Client: The target is a bacterial OmpA family protein, with this sequence: MNSEKLANGSSQIIIDLLDYLTNNPKIKIEIHGNICCNPNTNDVKLSYRRAKYIFDYLIKNGIATSRLGYHGYGSANPIYKIPEKSYQEELANRRVEILIIEK

The starting binder is a nanobody, with both chains numbered sequentially: EVQLQASGGGFVQPGGSLRLSCAASGYNFSTISMGWFRQAPGKEREFVSAIGSSRRPGTYYADSVKGRFTISRDNSKNTVYLQMNSLRAEDTATYYCAPWFGSYGGSIYVRYAYWGQGTQVTVSS

Predicted starting complex, target first:
């Protein structure tokens, strides 16, 4: 699926993340979107939209923009080399990483 | 500012026991799920155990430590504990504590820019 939306299990992580950020106002994060499969590392549109979806959700729920960064990396930072050898490798590359920044 | 301080590591013989502590400051601790992680030299950091918050209770263990390790928390002291029994050489690592967000579908990963110093556990005869 090339949707910028995430599966329901991923929604629970976002809910927990929102609670964490709300209850710990000094914490900042960066939201890094990634895709599988496409060898064109310049095609970042879907990964950007995935990151932005989470960013917008957090803003809508009260997190200050100064605490949030986001970026789409497309297929530039794969865990497994593209072309992937299996569906499991595709799933691993198709991810959002949340980097927790303290201090 | 927020801080997490892991302590209680040391040298122990195989089969021995250690109790690790993680003191938290600057957090709204009772609302945070907490985890223990470990990293041996030359290996990736791996999950060991986690304990949920008052909103999401439960304990979780990596298969490699089930039955040997017990996680607990004392919210009045803002502290998480890891009781490690029946220690083995492969448990040798630096142990770290951090907020834990669970394992969920493979599409979102949480990483930390800073882990702190951790506490060294060495299991050797």
């Amino acid at each position: 699926m090339n949707s910028e939306k995430l599966a329901n299990g991923s929604s629970q992580i976002i809910i927990d993340l929102l609670d964490y950020l709300t209850n710990n106002p000094k914490i900042k994060i960066e939201i890094h979107g990634n895709i599988c499969c496409n060898p064109n590392t310049n095609d970042v549109k879907l990964s950007y939209r995935r990151a932005k979806y989470i960013f917008d959700y957090l803003i809508k729920n009260g997190i200050a923009t100064s605490r949030l960064g986001y970026h789409g990396y497309g297929s530039a930072n794969p865990i497994y080399k593209i072309p992937e050898k299996s569906y499991q490798e595709e799933l691993a590359n198709r991810r959002v990483e949340i980097l927790i920044i303290e201090k | 500012e927020v801080q997490l301080q892991a302590s209680g590591g040391g040298f122990v013989q195989p089969g021995g026991s250690l109790r690790l502590s993680c003191a938290a400051s600057g957090y709204n601790f009772s609302t945070i799920s907490m985890g223990w992680f470990r990293q041996a030299p030359g290996k990736e950091r791996e999950f060991v155990s986690a304990i949920g918050s008052s909103r999401r209770p439960g304990t979780y263990y990596a298969d490699s430590v089930k039955g040997r390790f017990t996680i607990s928390r004392d919210n009045s002291k803002n502290t998480v504990y890891l009781q490690m029994n029946s220690l083995r050489a492969e448990d040798t690592a630096t142990y770290y504590c951090a907020p834990w967000f669970g394992s969920y579908g493979g599409s979102i990963y949480v990483r930390y820019a800073y882990w702190g110093q951790g506490t060294q556990v060495t299991v050797s005869s």

Consultant: The structures and effects here all come from computer prediction, with no binding measurements behind them.

Client: The binder's F101, in CDR3, rests against D16, L17 and Y20 on a target helix. Does F101->M cost us anything in binding?

Consultant: Yes, predicted binding falls. Methionine keeps the target's L17 and Y20 and trades D16 for I13. Its flexible chain may fill this largely hydrophobic patch less snugly than a ring.

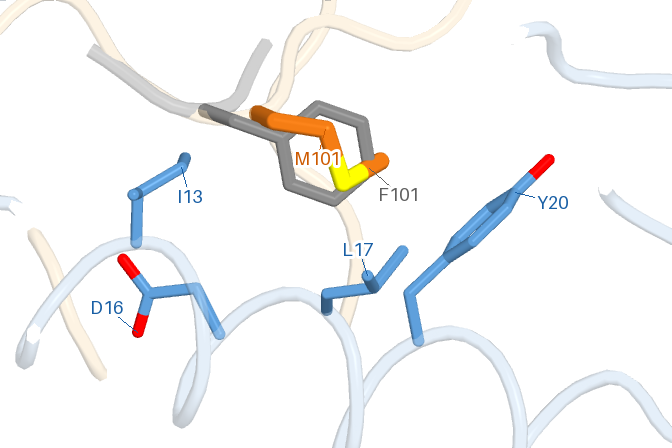
F101->M beside the target's I13, D16, L17 and Y20, with the old side chain gray, the new one orange and target residues blue. Throughout, dashed lines are the polar contacts of just the one model drawn; the text follows the consensus of the predictions, so the two can differ.

Client: Does F101->L, at the same spot, undermine what the parent does well?

Consultant: No, it keeps pace in the prediction. Leucine holds the target's L17 and Y20, while the binder's T31 picks up the target's N23. A branched hydrophobe seems sufficient, even without touching D16.

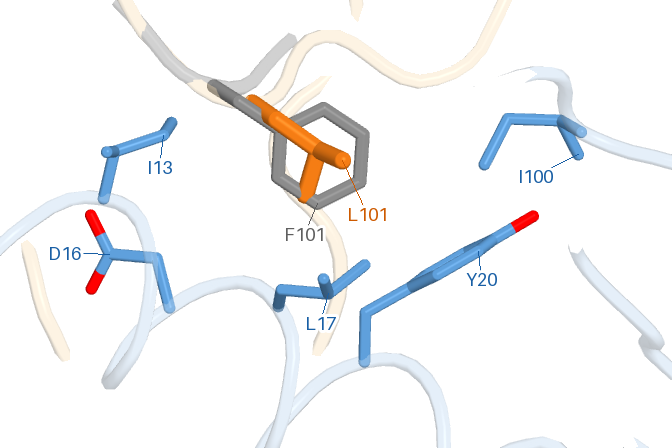
F101->L with the target's I13, D16, L17, Y20 and I100.

Client: Does F101->R leave the binder's affinity intact?

Consultant: No, predicted affinity drops sharply, and the binder can no longer be placed reliably. Although the target's D16 is nearby, burying a charge against L17 and Y20 is probably too costly.

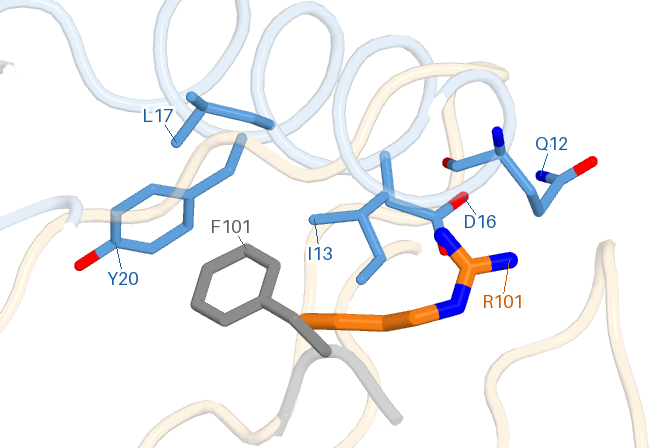
F101->R overlaid on the parent's pose, with the target's Q12, I13, D16, L17 and Y20.

Client: In CDR1, Y27 leans on the target's Y20 and hydrogen-bonds to its E102. Does Y27->S cost us anything?

Consultant: No, predicted binding holds. Serine makes no lasting contact with the target, so the tyrosine's interactions appear dispensable in this parent.

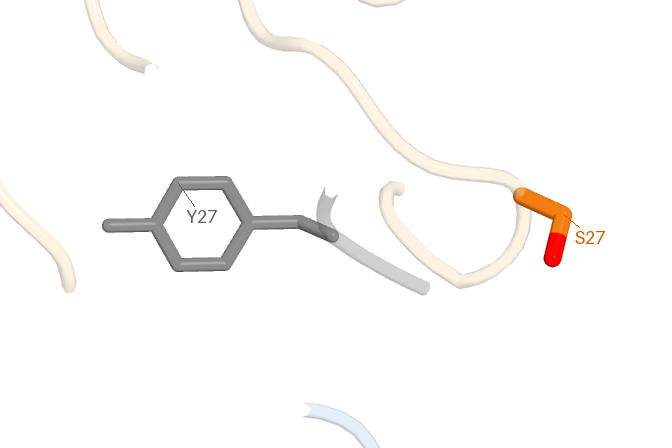
Y27->S, with the parent overlaid on the mutant's pose.

Client: Y114, in CDR3, has no consistent contact with the target. Does Y114->W undermine the parent?

Consultant: No, the modelled mutant stays level. Tryptophan grazes the target's E102, and the binder's T31 meets the target's N23. This position is probably too peripheral for a larger ring to matter.

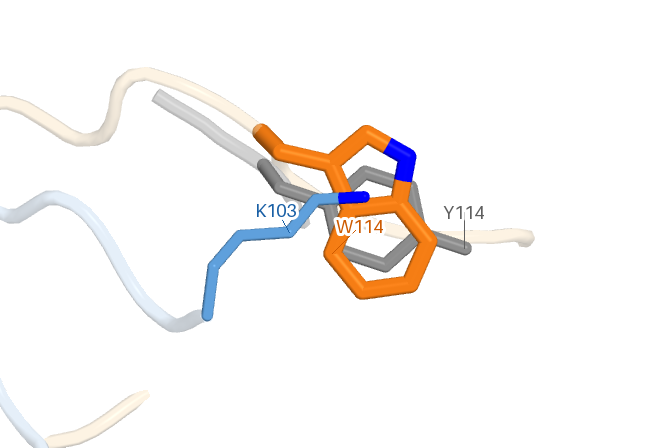
Y114->W near the target's K103.

Client: Y109, in CDR3, lies against the target's R95, and its backbone hydrogen-bonds to V96 and I98 on the same strand. Does Y109->I leave affinity intact?

Consultant: Predicted affinity actually increases, and this mutant becomes the parent. Isoleucine keeps those contacts. Elsewhere, the binder's Y104 gains the target's Q12, while the binder's I108 loses the target's L6. Beta-branched residues favor an extended backbone, so isoleucine may steady the pairing between CDR3 and the target strand.

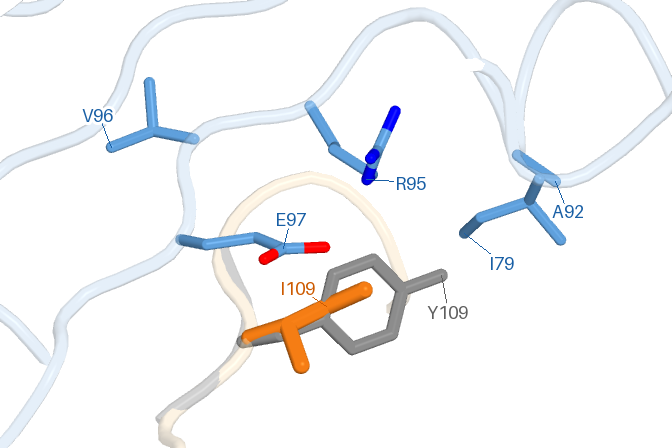
Y109->I with the target's I79, A92, R95, V96 and E97.

Client: With I109 now against the target's R95 and paired with its strand, does I109->F cost us binding?

Consultant: Yes, the computed binding weakens. The R95 contact and backbone bonds survive, but the binder's Y104 leaves the target's Q12. Like tyrosine, phenylalanine lacks the beta branch, which fits a preference based on backbone shape.

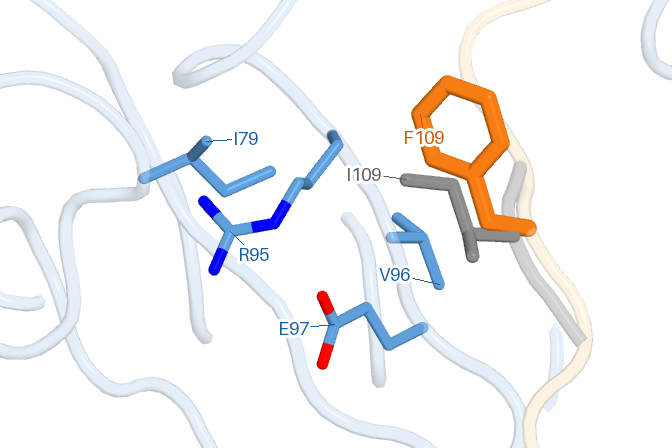
I109->F with the target's I79, R95, V96 and E97.

Client: Does I109->E, at that same position, undermine the parent?

Consultant: Yes, it is predicted to bind less well. The backbone bonds remain, but glutamate gives up packing against the target's R95 and sits near its E97, where like charges probably repel. The binder's V2 also loses the target's E102, and its Y104 loses the target's Q12 and I13.

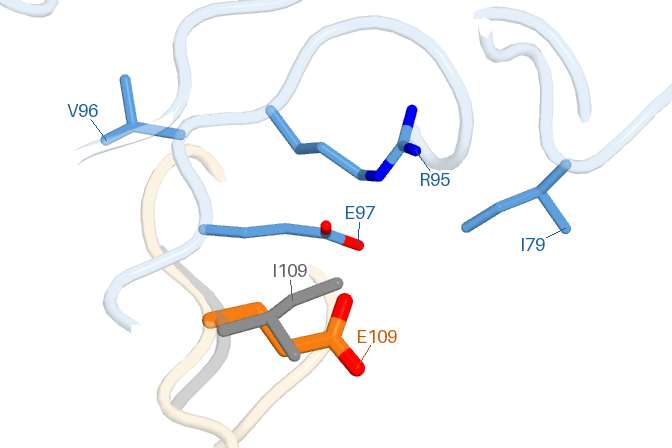
I109->E with the target's I79, R95, V96 and E97.

Client: In this parent, F101 touches the target's I13, L17, Y20 and I100. Does F101->W leave affinity intact?

Consultant: Yes, predicted affinity is intact. Tryptophan swaps I13 for D16 and keeps the rest. The binder's T31 gains a hydrogen bond to the target's D19 and its V110 reaches the target's I98, while its V2 loses the target's E102. The patch seems to accept a larger ring without rewarding it, so phenylalanine stays.

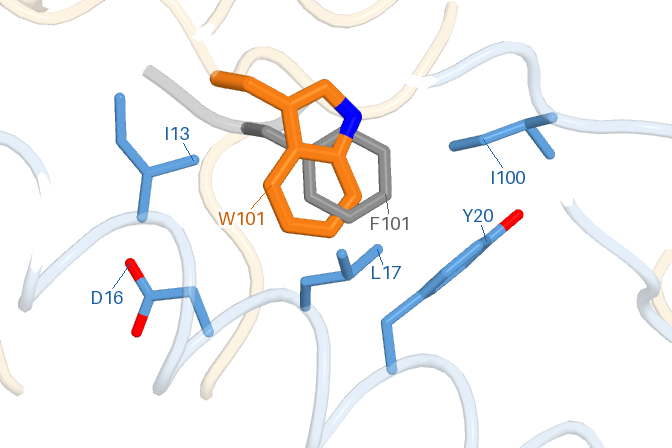
F101->W with the target's I13, D16, L17, Y20 and I100.

Client: The binder's Y27 still hydrogen-bonds to the target's E102. Does Y27->N cost us anything?

Consultant: Yes, some predicted binding is lost. Asparagine finds no stable partner on the target. Yet serine gave up the same bond harmlessly in the earlier parent, so the contacts alone don't explain this.

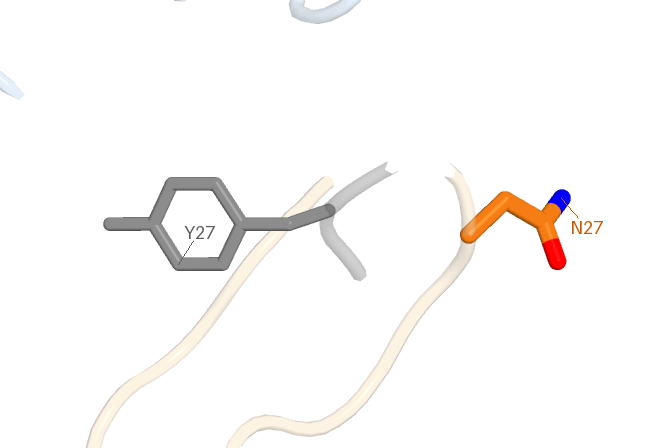
Y27->N, with the parent overlaid on the mutant's pose.

Client: P99, near the base of CDR3, sits against the target's Y20. Does P99->A undermine the parent?

Consultant: Yes, severely: the prediction no longer settles on a convincing complex. Proline's ring may both fit against Y20 and set the path of the loop, and alanine would do neither as well.

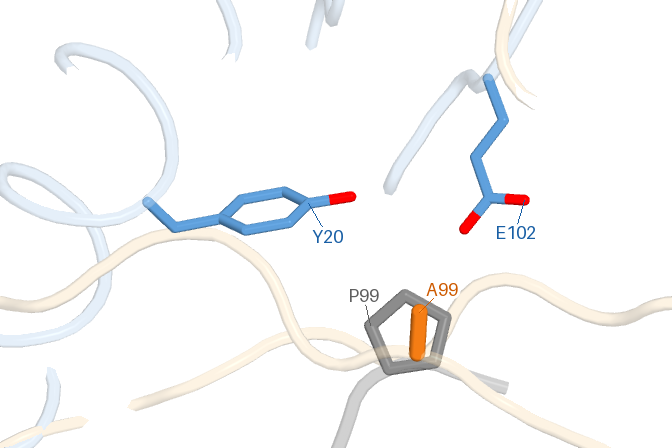
P99->A overlaid on the parent's pose, with the target's Y20 and E102.

Client: Does P99->L, a larger side chain facing the target's Y20, leave affinity intact?

Consultant: No, predicted affinity plunges, again with no dependable binding arrangement. Since neither a smaller nor a larger hydrophobe serves, proline's particular shape and backbone restraint probably matter most.

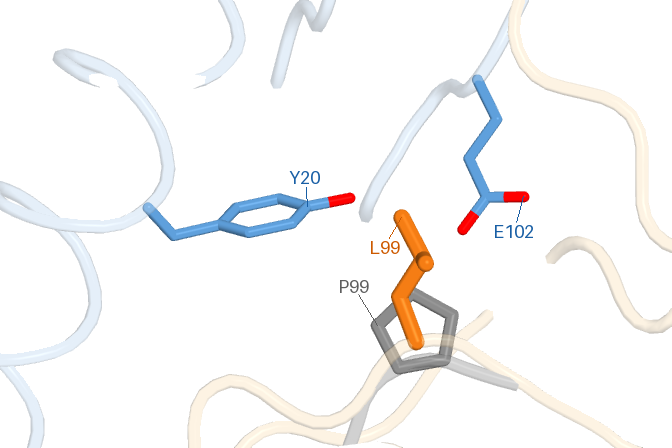
P99->L overlaid on the parent's pose, with the target's Y20 and E102.

Client: Y27->F removes just the hydroxyl from the residue that bonds to the target's E102. Does that cost us binding?

Consultant: Yes, modelled binding declines. Phenylalanine only brushes the target's N24, although the binder's I108 gains the target's I98. The hydrogen bond may count for more in this parent, but the serine result leaves that uncertain.

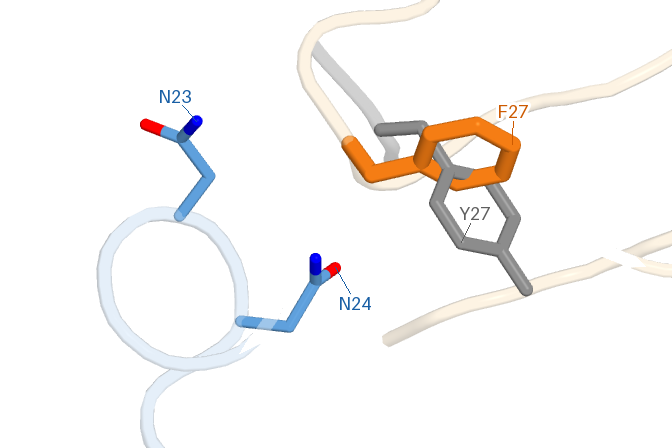
Y27->F near the target's N23 and N24, with the parent overlaid on the mutant's pose.

Client: Y112, in CDR3, packs against the target's I100. Does Y112->P undermine what the parent does well?

Consultant: No, it builds on it in the prediction and becomes the new parent, alongside I109. Proline scarcely contacts the target's I100, and the binder's V110 gains the target's I98. The binder's Y104, R111 and A113 lose packing against the target's Q12, E97 and I101, respectively. These contacts don't explain the gain. Proline may instead pre-shape the backbone between R111 and A113, both of which hydrogen-bond to the target strand.

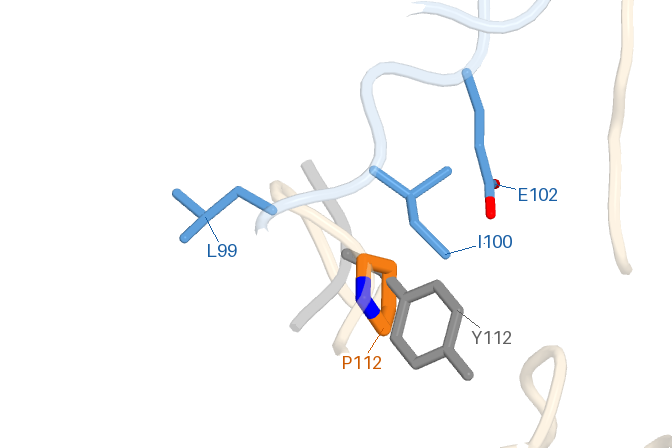
Y112->P with the target's L99, I100 and E102.

Client: F101 now contacts the target's D16, L17, Y20 and I100. Does F101->S leave affinity intact?

Consultant: No, predicted affinity falls steeply. Serine just skims the target's I13. The binder's Y27 also loses its bond to the target's E102, and its P99 comes off the target's Y20. A small polar residue probably leaves the hydrophobic patch unfilled and loosens its surroundings.

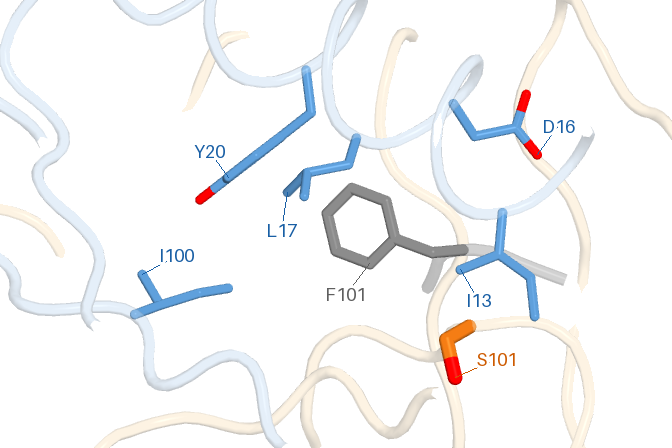
F101->S with the target's I13, D16, L17, Y20 and I100.

Client: Here I109 engages the target's V96 and I98 through its backbone. Does I109->V cost us anything?

Consultant: No cost is predicted. Valine keeps the backbone bonds and is also beta-branched, which supports the idea that strand preference matters here.

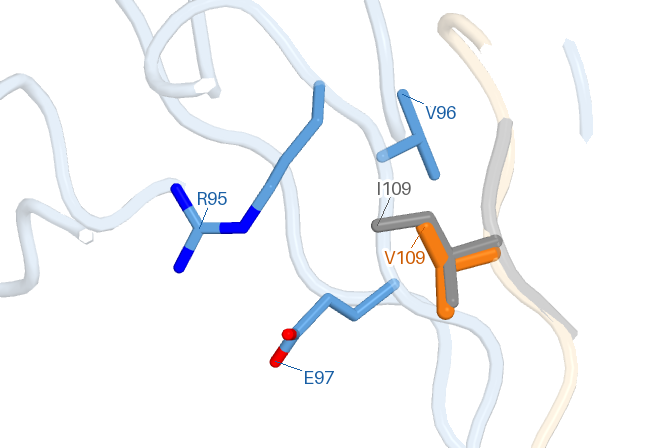
I109->V with the target's R95, V96 and E97.

Client: Y104, in CDR3, has no persistent target contact in this parent. Does Y104->R undermine anything?

Consultant: No, predicted binding keeps pace. Arginine finds no regular partner either, so this side chain probably contributes little.

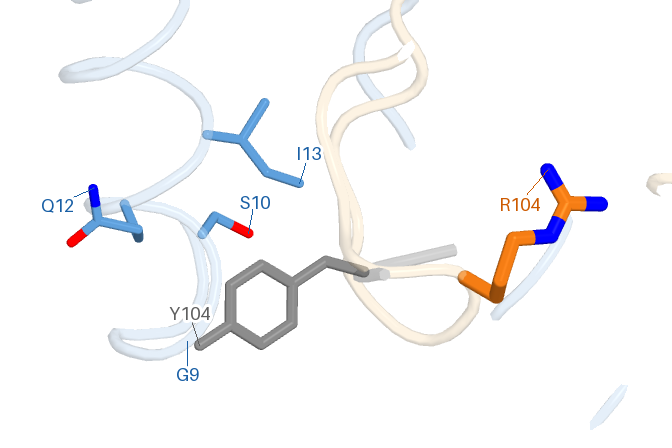
Y104->R near the target's G9, S10, Q12 and I13.

Client: G106, also in CDR3, lightly touches the target's R95. Does G106->K leave affinity intact?

Consultant: Yes, computed affinity is about the same. Lysine's contact with R95 is just as faint, so the positive charges can probably stay apart.

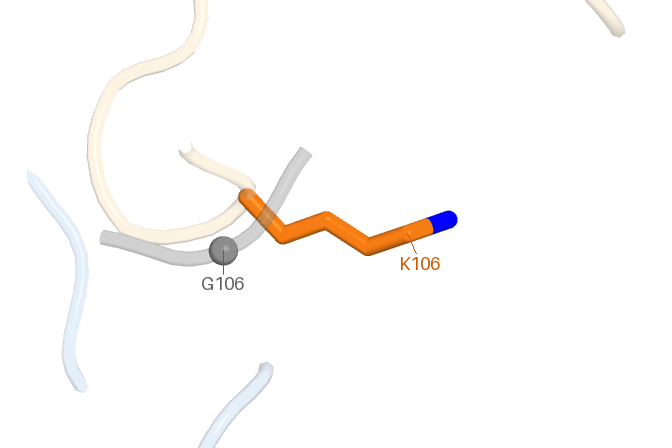
G106->K on the binder, with no target residue close enough to show.

Client: R55, in CDR2, forms a salt bridge with the target's D19. Does R55->T cost us binding?

Consultant: No, binding holds in the model, although threonine loses the bridge and makes no sustained contact. The pair may be exposed enough that water competes with it.

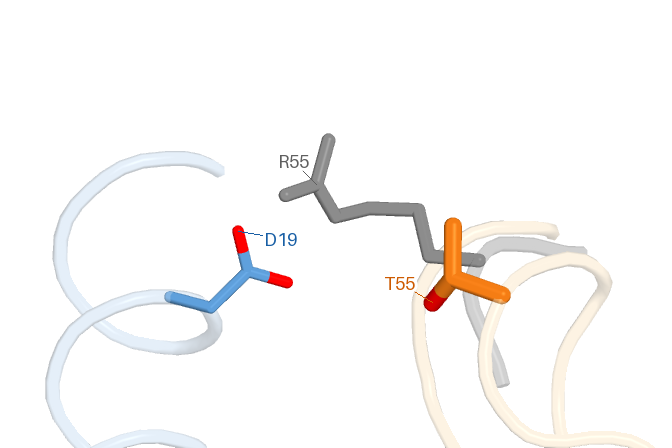
R55->T beside the target's D19.

Client: Which design comes out best overall?

Consultant: The one carrying Y109->I/Y112->P, which is predicted to bind far better than the start, with a confidently modelled interface. Its sequence is: EVQLQASGGGFVQPGGSLRLSCAASGYNFSTISMGWFRQAPGKEREFVSAIGSSRRPGTYYADSVKGRFTISRDNSKNTVYLQMNSLRAEDTATYYCAPWFGSYGGSIIVRPAYWGQGTQVTVSS

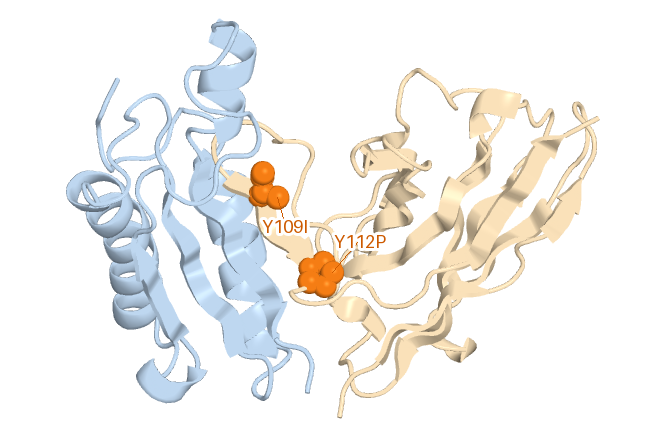
The whole final complex, with the target pale blue, the binder pale orange and the side chains that differ from the start as orange spheres.

Client: What does this target want from a binder?

Consultant: The predictions favor a CDR3 that pairs with the target's strand while covering the neighboring helix. The backbones of the binder's S107, I109, R111 and A113 hydrogen-bond along the target's V96, I98 and I100. In that stretch, the preference is for isoleucine or valine at 109 and proline at 112, probably for the backbone shape they encourage.

Against the target's L17 and Y20, the predictions favor proline at binder position 99 and a bulky ring or branched hydrophobe at 101: phenylalanine, tryptophan or leucine. The binder's I108 and V110 add hydrophobic packing, and its R56 and R111 form salt bridges with the target's D16 and E97, though no substitution tests those positions. Tyrosine is the cautious choice at binder position 27, while 55, 104, 106 and 114 each tolerate the change tried.

Above all, the predictions argue against replacing the binder's P99 or putting a charged or small polar residue at 101. Smaller predicted penalties come from methionine at 101, asparagine or phenylalanine at 27, and an aromatic ring or negative charge at 109.